# Mutating a nanobody against a DUF3263 domain-containing protein

The target, a DUF3263 domain-containing protein from Segniliparus rotundus: MIAGMKNAFGLDPLSADRLAFERLWFKTGAGKESAIRARFGESPVAYFQALNRLLDDPAAYRADPVLVKRLRRLRSARERVRRAA

The starting nanobody, numbered sequentially along its chain: QVQLVESGGGLVQAGGSLRLSCAASGSISSLNRIGWYRQAPGKQRELVAVILSSGITAYADSVEGRSTISSDNAKNTVYLQLSSLKPEDTAVYYCNAKRYLGPGSGGSEEYWGQGTQVTVSS

Structure prediction before any mutation:
């Protein structure tokens, strides 16, 4: 299983690929959702659930702290908007 | 349908090097994952190296530092360079590829080559 093949930061190849994808696709939209299906074979819902779990992984933070901090801020902002609605 | 054909195996002395090739019948850029597995007699097939369509690579601990996986999209070929070969690297090496199906299918298409024998003598 490629899940056990971790890089120097402790990330498996799929997790590393999710971060690489997020560096290219900073806004969610129809184009990003089509790219998710093509690259990962996942629904957008399943992809973002996996990404949300990855953001809490210390290995992801070690690999790209700037990106992970930005994505965590976006997640927190969405949570605040959802609670206020 | 994708066909995979391995080549480059053979008999080599310990400490030597080999480059294995996996030629695909179609564009390798349409494949989400291409990897090399190996199987020694009496052992389970094990993953050796993988390259994702994004260019991300990963290696098994047993070959880390002694192997390089790469692709040449123009030739529709993936390579595995093995160096500092040891008798325990003796195995049949198989090329494997996956194409992800959409979320509605829930699966992938998987393709295997027939394998190429690598024999490392002491």
């Amino acid at each position: 299983m490629i899940a056990g093949m971790k890089n120097a930061f402790g990330l498996d190849p799929l997790s590393a690929d999710r971060l690489a994808f997020e560096r290219l696709w900073f806004k969610t939209g129809a184009g990003k959702e089509s790219a998710i299906r093509a690259r990962f074979g996942e629904s957008p819902v399943a992809y973002f659930q996996a990404l949300n779990r990855l953001l809490d992984d210390p290995a992801a933070y070690r690999a790209d702290p700037v990106l992970v901090k930005r994505l965590r801020r976006l997640r927190s902002a969405r949570e605040r908007v959802r609670r206020a609605a | 349908q994708v066909q995979l054909v391995e080549s480059g195996g053979g008999l080599v002395q310990a400490g030597g090097s080999l480059r294995l090739s996996c030629a695909a019948s179609g564009s390798i850029s349409s494949l989400n994952r291409i990897g090399w597995y190996r199987q020694a007699p009496g052992k389970q097939r094990e993953l050796v190296a993988v390259i994702l369509s994004s260019g991300i690579t990963a290696y098994a601990d047993s070959v880390e530092g002694r192997s390089t996986i790469s692709s040449d999209n123009a030739k529709n070929t993936v390579y595995l360079q093995l160096s500092s070969l040891k008798p325990e690297d003796t195995a049949v090496y198989y090329c494997n590829a996956k194409r992800y199906l959409g979320p509605g299918s829930g699966g992938s298409e998987e393709y295997w080559g027939q394998g190429t024998q690598v024999t490392v003598s002491s």

Every structure and binding outcome described here was predicted by computation rather than measured.

## 1. Position 50 in CDR2

Between the starting design and the variant with V to Q at position 50, the starting design was by far the better predicted binder. V50 had rested against the target's I2 and M5, and the variant could not be placed reliably. A longer, polar side chain probably suited these hydrophobic neighbours poorly.

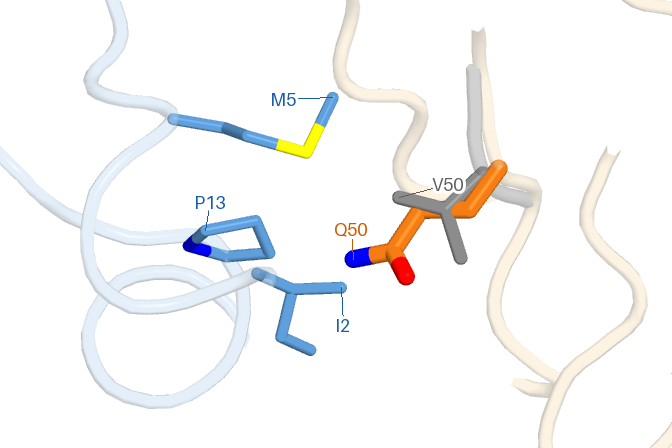
V to Q at position 50, overlaid on the earlier pose near target I2, M5 and P13, with the old side chain gray, the new one orange and target residues blue. In every panel, a dashed line is a polar contact in that particular model; only those that persist from model to model count as bonds in the text.

## 2. Position 100 in CDR3

Per the model, Y to I at position 100 probably lowered affinity. Tyrosine had lain against the target's F40 and G41, whereas isoleucine reached only F40, and the binder's P103 also lost touch with target S43. The shorter, branched side chain apparently covered this loop and helix end less well than a flat ring.

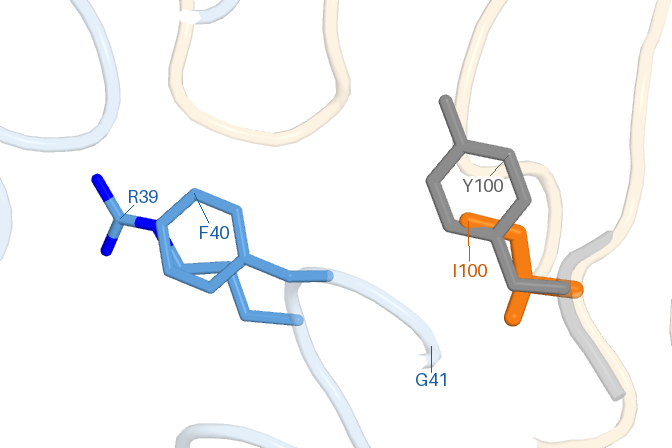
Y to I at position 100, with target R39, F40 and G41.

## 3. Position 54 in CDR2

With S to N at position 54, predicted binding was far worse. Serine had formed a hydrogen bond with the target's D17, and no dependable binding mode emerged for the variant. Asparagine can also donate hydrogen bonds, so its extra length or different geometry may have been the obstacle.

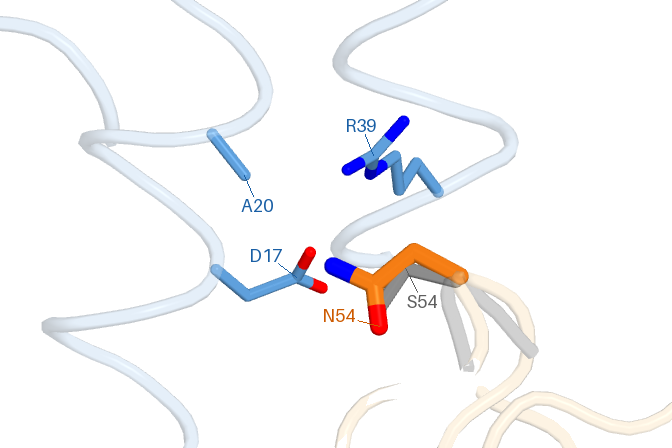
S to N at position 54, overlaid on the earlier pose near target D17, A20 and R39.

## 4. Position 100 in CDR3

Introduced into this binder, Y to T at position 100 was a large setback for predicted binding, and left the complex uncertain. Threonine keeps a hydroxyl but has neither the reach nor the ring of tyrosine, which likely made it a poor cover for the target's F40 and G41.

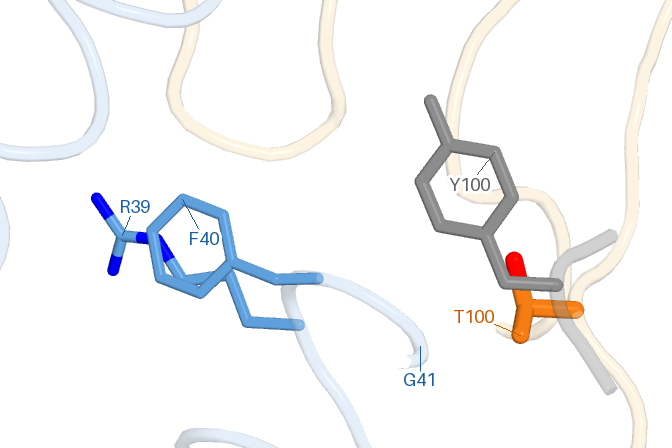
Y to T at position 100, overlaid on the earlier pose near target R39, F40 and G41.

## 5. Position 56 in CDR2

For Y at position 56 in place of I, the computed binding outlook was strongly negative. Isoleucine had nestled against P13, A16 and D17 on a target helix, while the variant found no convincing position. The bulky ring may have been too much for that spot.

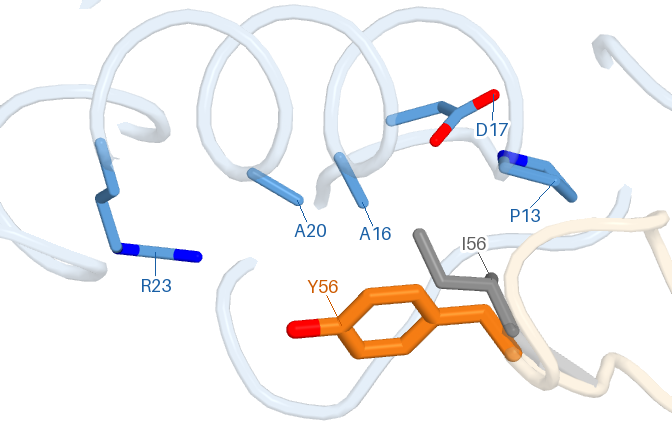
I to Y at position 56, overlaid on the earlier pose near target P13, A16 and D17.

## 6. Position 56 in CDR2

The model suggested that I to H at position 56 greatly hindered recognition of the target. Again no reliable complex replaced the one in which isoleucine met target P13, A16 and D17. Histidine is smaller than tyrosine, so the two results hinted that shape and nonpolar character mattered as well as size.

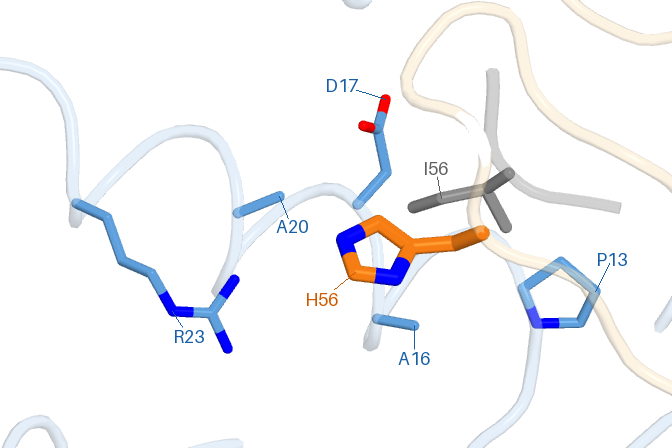
I to H at position 56, with target P13, A16 and D17.

## 7. Position 32 in CDR1

Of the running best, still the starting design, and the variant with N to D at position 32, the running best was predicted to bind far better. N32 had hydrogen-bonded to the backbone of target A38 and R39, and the variant's placement was unresolved. Aspartate has nearly the same shape but cannot donate to backbone carbonyls, a plausible cause of the loss.

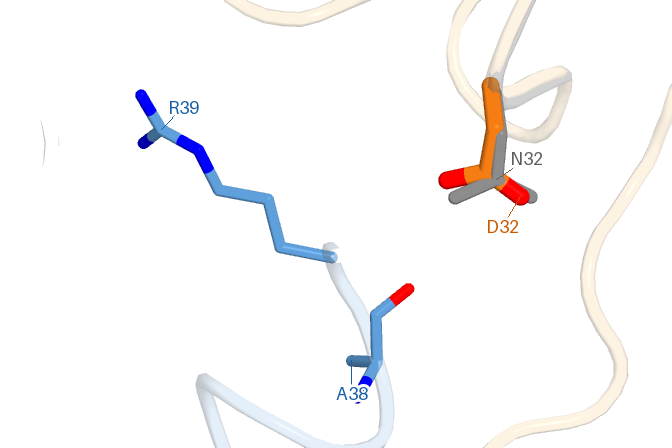
N to D at position 32, overlaid on the earlier pose near target A38 and R39.

## 8. Position 58 in CDR2

According to the model, A to E at position 58 probably cut affinity sharply. Alanine's methyl group had sat against the target's M5 and P13, and the variant gave no trustworthy complex. Glutamate presumably brought too much bulk and charge to a close, nonpolar contact.

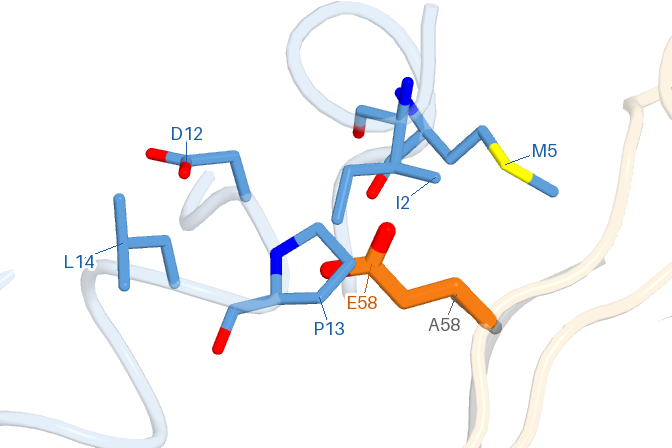
A to E at position 58, overlaid on the earlier pose near target M5, D12 and P13.

## 9. Position 100 in CDR3

With Y to M at position 100, modelled binding was worse, though the drop was smaller than with threonine. The variant's contacts could not be established. Like isoleucine, methionine may have supplied some of the hydrophobic surface that tyrosine offered target F40 and G41, without matching the rigid ring.

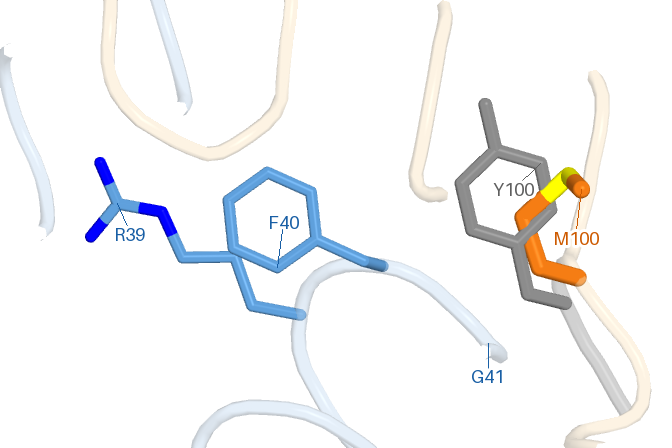
Y to M at position 100, with target R39, F40 and G41.

## 10. Position 108 in CDR3

In this binder, S to D at position 108 was an improvement for predicted binding, and the variant became the running best. Neither serine nor aspartate made lasting contact with the target, so the contacts did not explain the gain. An effect on loop shape or long-range electrostatics was possible.

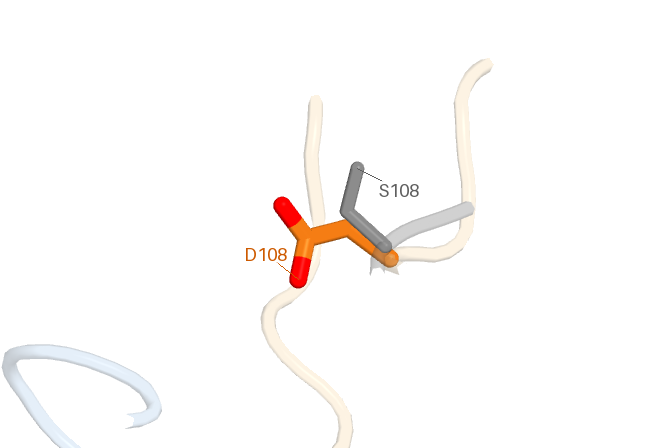
S to D at position 108, with no target residue close enough to be drawn.

## 11. Position 102 in CDR3

The mutation G to I at position 102 had a strongly negative binding outlook in the model. Glycine had only grazed the target's G41, and the variant could not be positioned with confidence. A branched side chain may have crowded the target or prevented a backbone bend that glycine allowed.

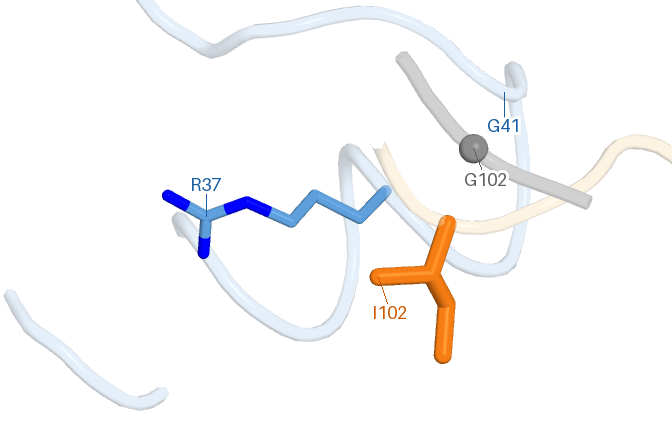
G to I at position 102, overlaid on the earlier pose near target R37 and G41.

## 12. Position 103 in CDR3

The model suggested that P to D at position 103 enhanced recognition of the target. This variant, which retained D108, became the running best.

Proline had leaned on target E42 and S43, while aspartate merely brushed target R37. The notable changes lay nearby: the binder's G104 and G106 gained backbone-to-backbone hydrogen bonds with target S43 and G41, respectively, although the binder's N32 lost its bond to the backbone of target R39. Removing proline's constraint may have helped CDR3 settle alongside the target's loop.

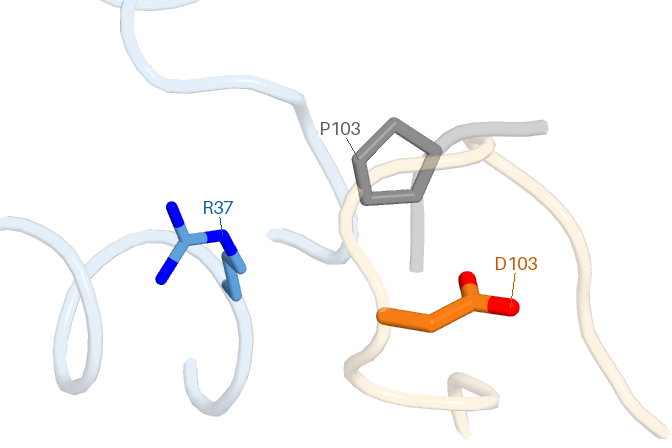
P to D at position 103 near target R37, with the old binder overlaid on the new pose.

## 13. Position 33 in CDR1

Between the running best and the variant with R to A at position 33, the running best was much the stronger predicted binder. Arginine had lain against the target's I2, and no clear binding mode remained without it. Its long carbon chain may have helped enclose I2, though the loss of charge could also have mattered.

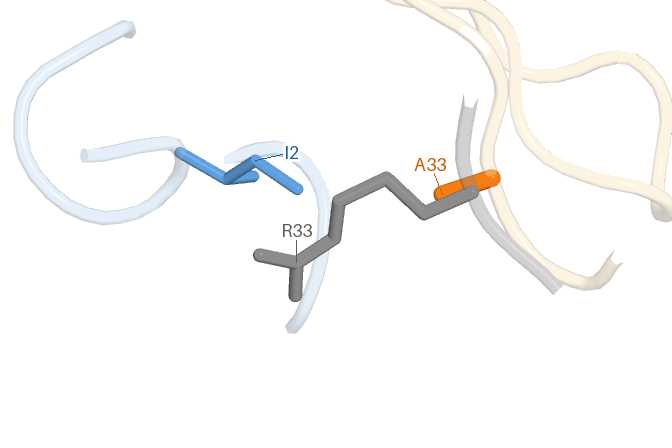
R to A at position 33, with target I2.

## 14. Position 104 in CDR3

Per the model, G to N at position 104 probably weakened binding. Asparagine formed a hydrogen bond with target R37, but glycine's backbone bond to target S43 disappeared, as did the one between binder G106 and target G41. The new bond apparently did not compensate for disturbing the paired loops.

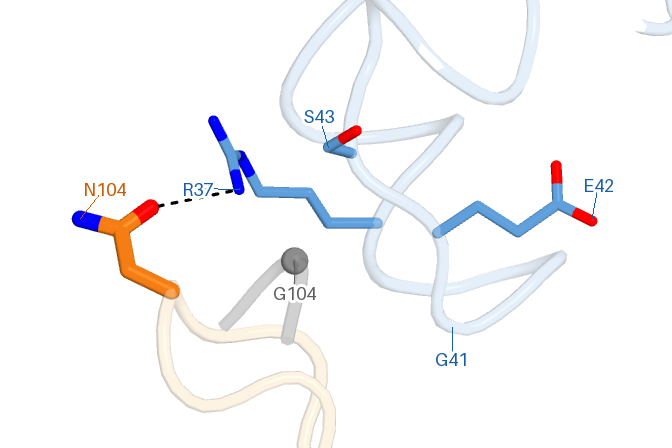
G to N at position 104, with target R37, G41, E42 and S43.

## 15. Position 52 in CDR2

With L to K at position 52, computed binding was far worse. Leucine had pressed against the target's P13 and D17, and the variant had no well-defined placement. Although lysine could in principle pair with D17, this position seemed to call for nonpolar packing instead.

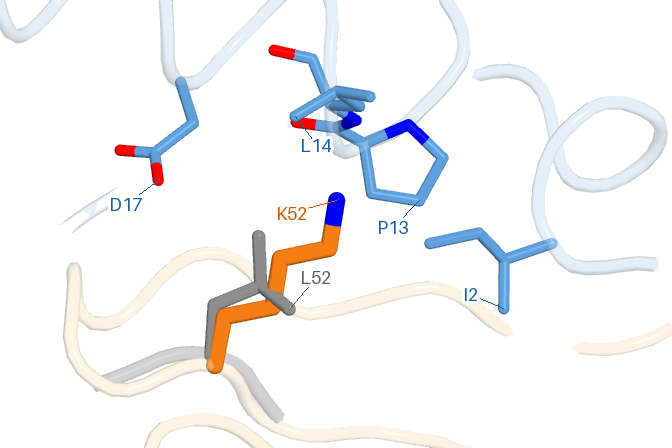
L to K at position 52, overlaid on the earlier pose near target P13 and D17.

## 16. Position 103 in CDR3

Introduced into the running best, D to Q at position 103 was a large setback for predicted binding. Aspartate's light touch on target R37 gave way to no consistent contact, and binder G104 and G106 lost their backbone bonds to target S43 and G41. Removing proline was therefore unlikely to be the whole explanation for step 12. Aspartate's short side chain or negative charge may have favored the loop conformation that made those bonds.

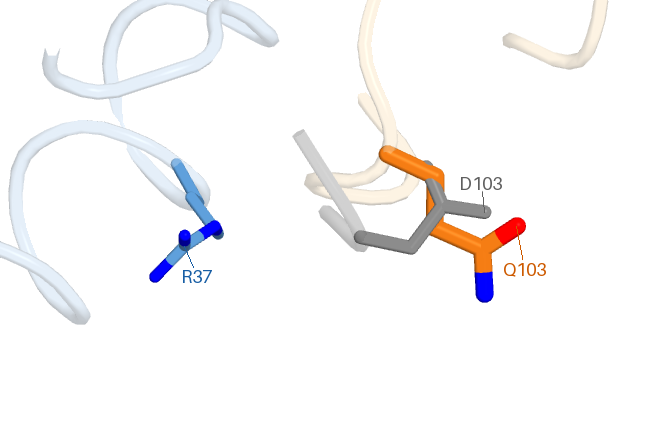
D to Q at position 103, with target R37.

## 17. Position 100 in CDR3

The predicted binding outlook for Y to E at position 100 was strongly negative. In the running best, tyrosine lay across target R39, F40 and G41, whereas the variant yielded no credible complex. Any attraction to R39 apparently could not replace the ring. Both polar replacements here fared worse than the hydrophobic ones.

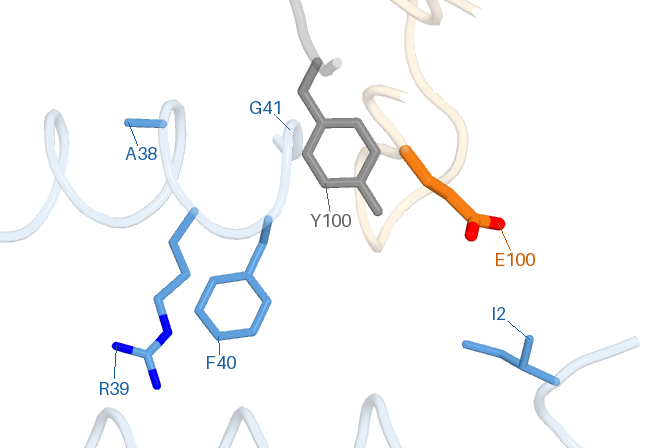
Y to E at position 100, overlaid on the earlier pose near target R39, F40 and G41.

## The final design

The best design overall combined S to D at position 108 with P to D at position 103. It was predicted to bind far better than the starting nanobody, with moderate confidence in the modelled interface.

Final sequence: QVQLVESGGGLVQAGGSLRLSCAASGSISSLNRIGWYRQAPGKQRELVAVILSSGITAYADSVEGRSTISSDNAKNTVYLQLSSLKPEDTAVYYCNAKRYLGDGSGGDEEYWGQGTQVTVSS

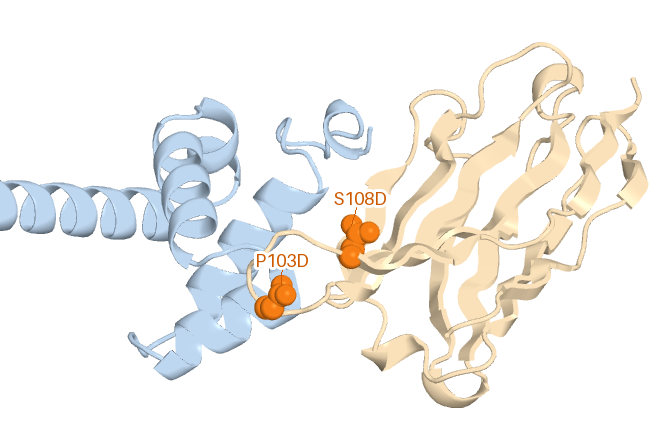
The final complex, with the target pale blue, the binder pale orange and side chains that differ from the start as orange spheres.

## What this target wants from a binder

The predictions favored nonpolar side chains facing the target's I2, M5 and P13 and the helix just beyond. The binder supplied V50, L52, I56 and a small A58, along with the untested framework L47, while the long R33 also met I2. Polar or charged replacements at 50, 52 and 58, rings at 56 and truncation at 33 were all disfavored.

The polar contacts appeared to need precise partners: the binder's short S54 for target D17, and its neutral N32 for the backbone of target A38. Even similar residues fared badly at both.

In CDR3, the predictions favored an aromatic Y100 over target R39, F40 and G41, glycine at 102 and 104, and aspartate at 103. Aspartate at 108 also helped, for unclear reasons. This loop did best with binder G104 and G106 bonded to the backbone of target S43 and G41, so the predictions argue against mutations that disturb this pairing, even when they add a hydrogen bond elsewhere.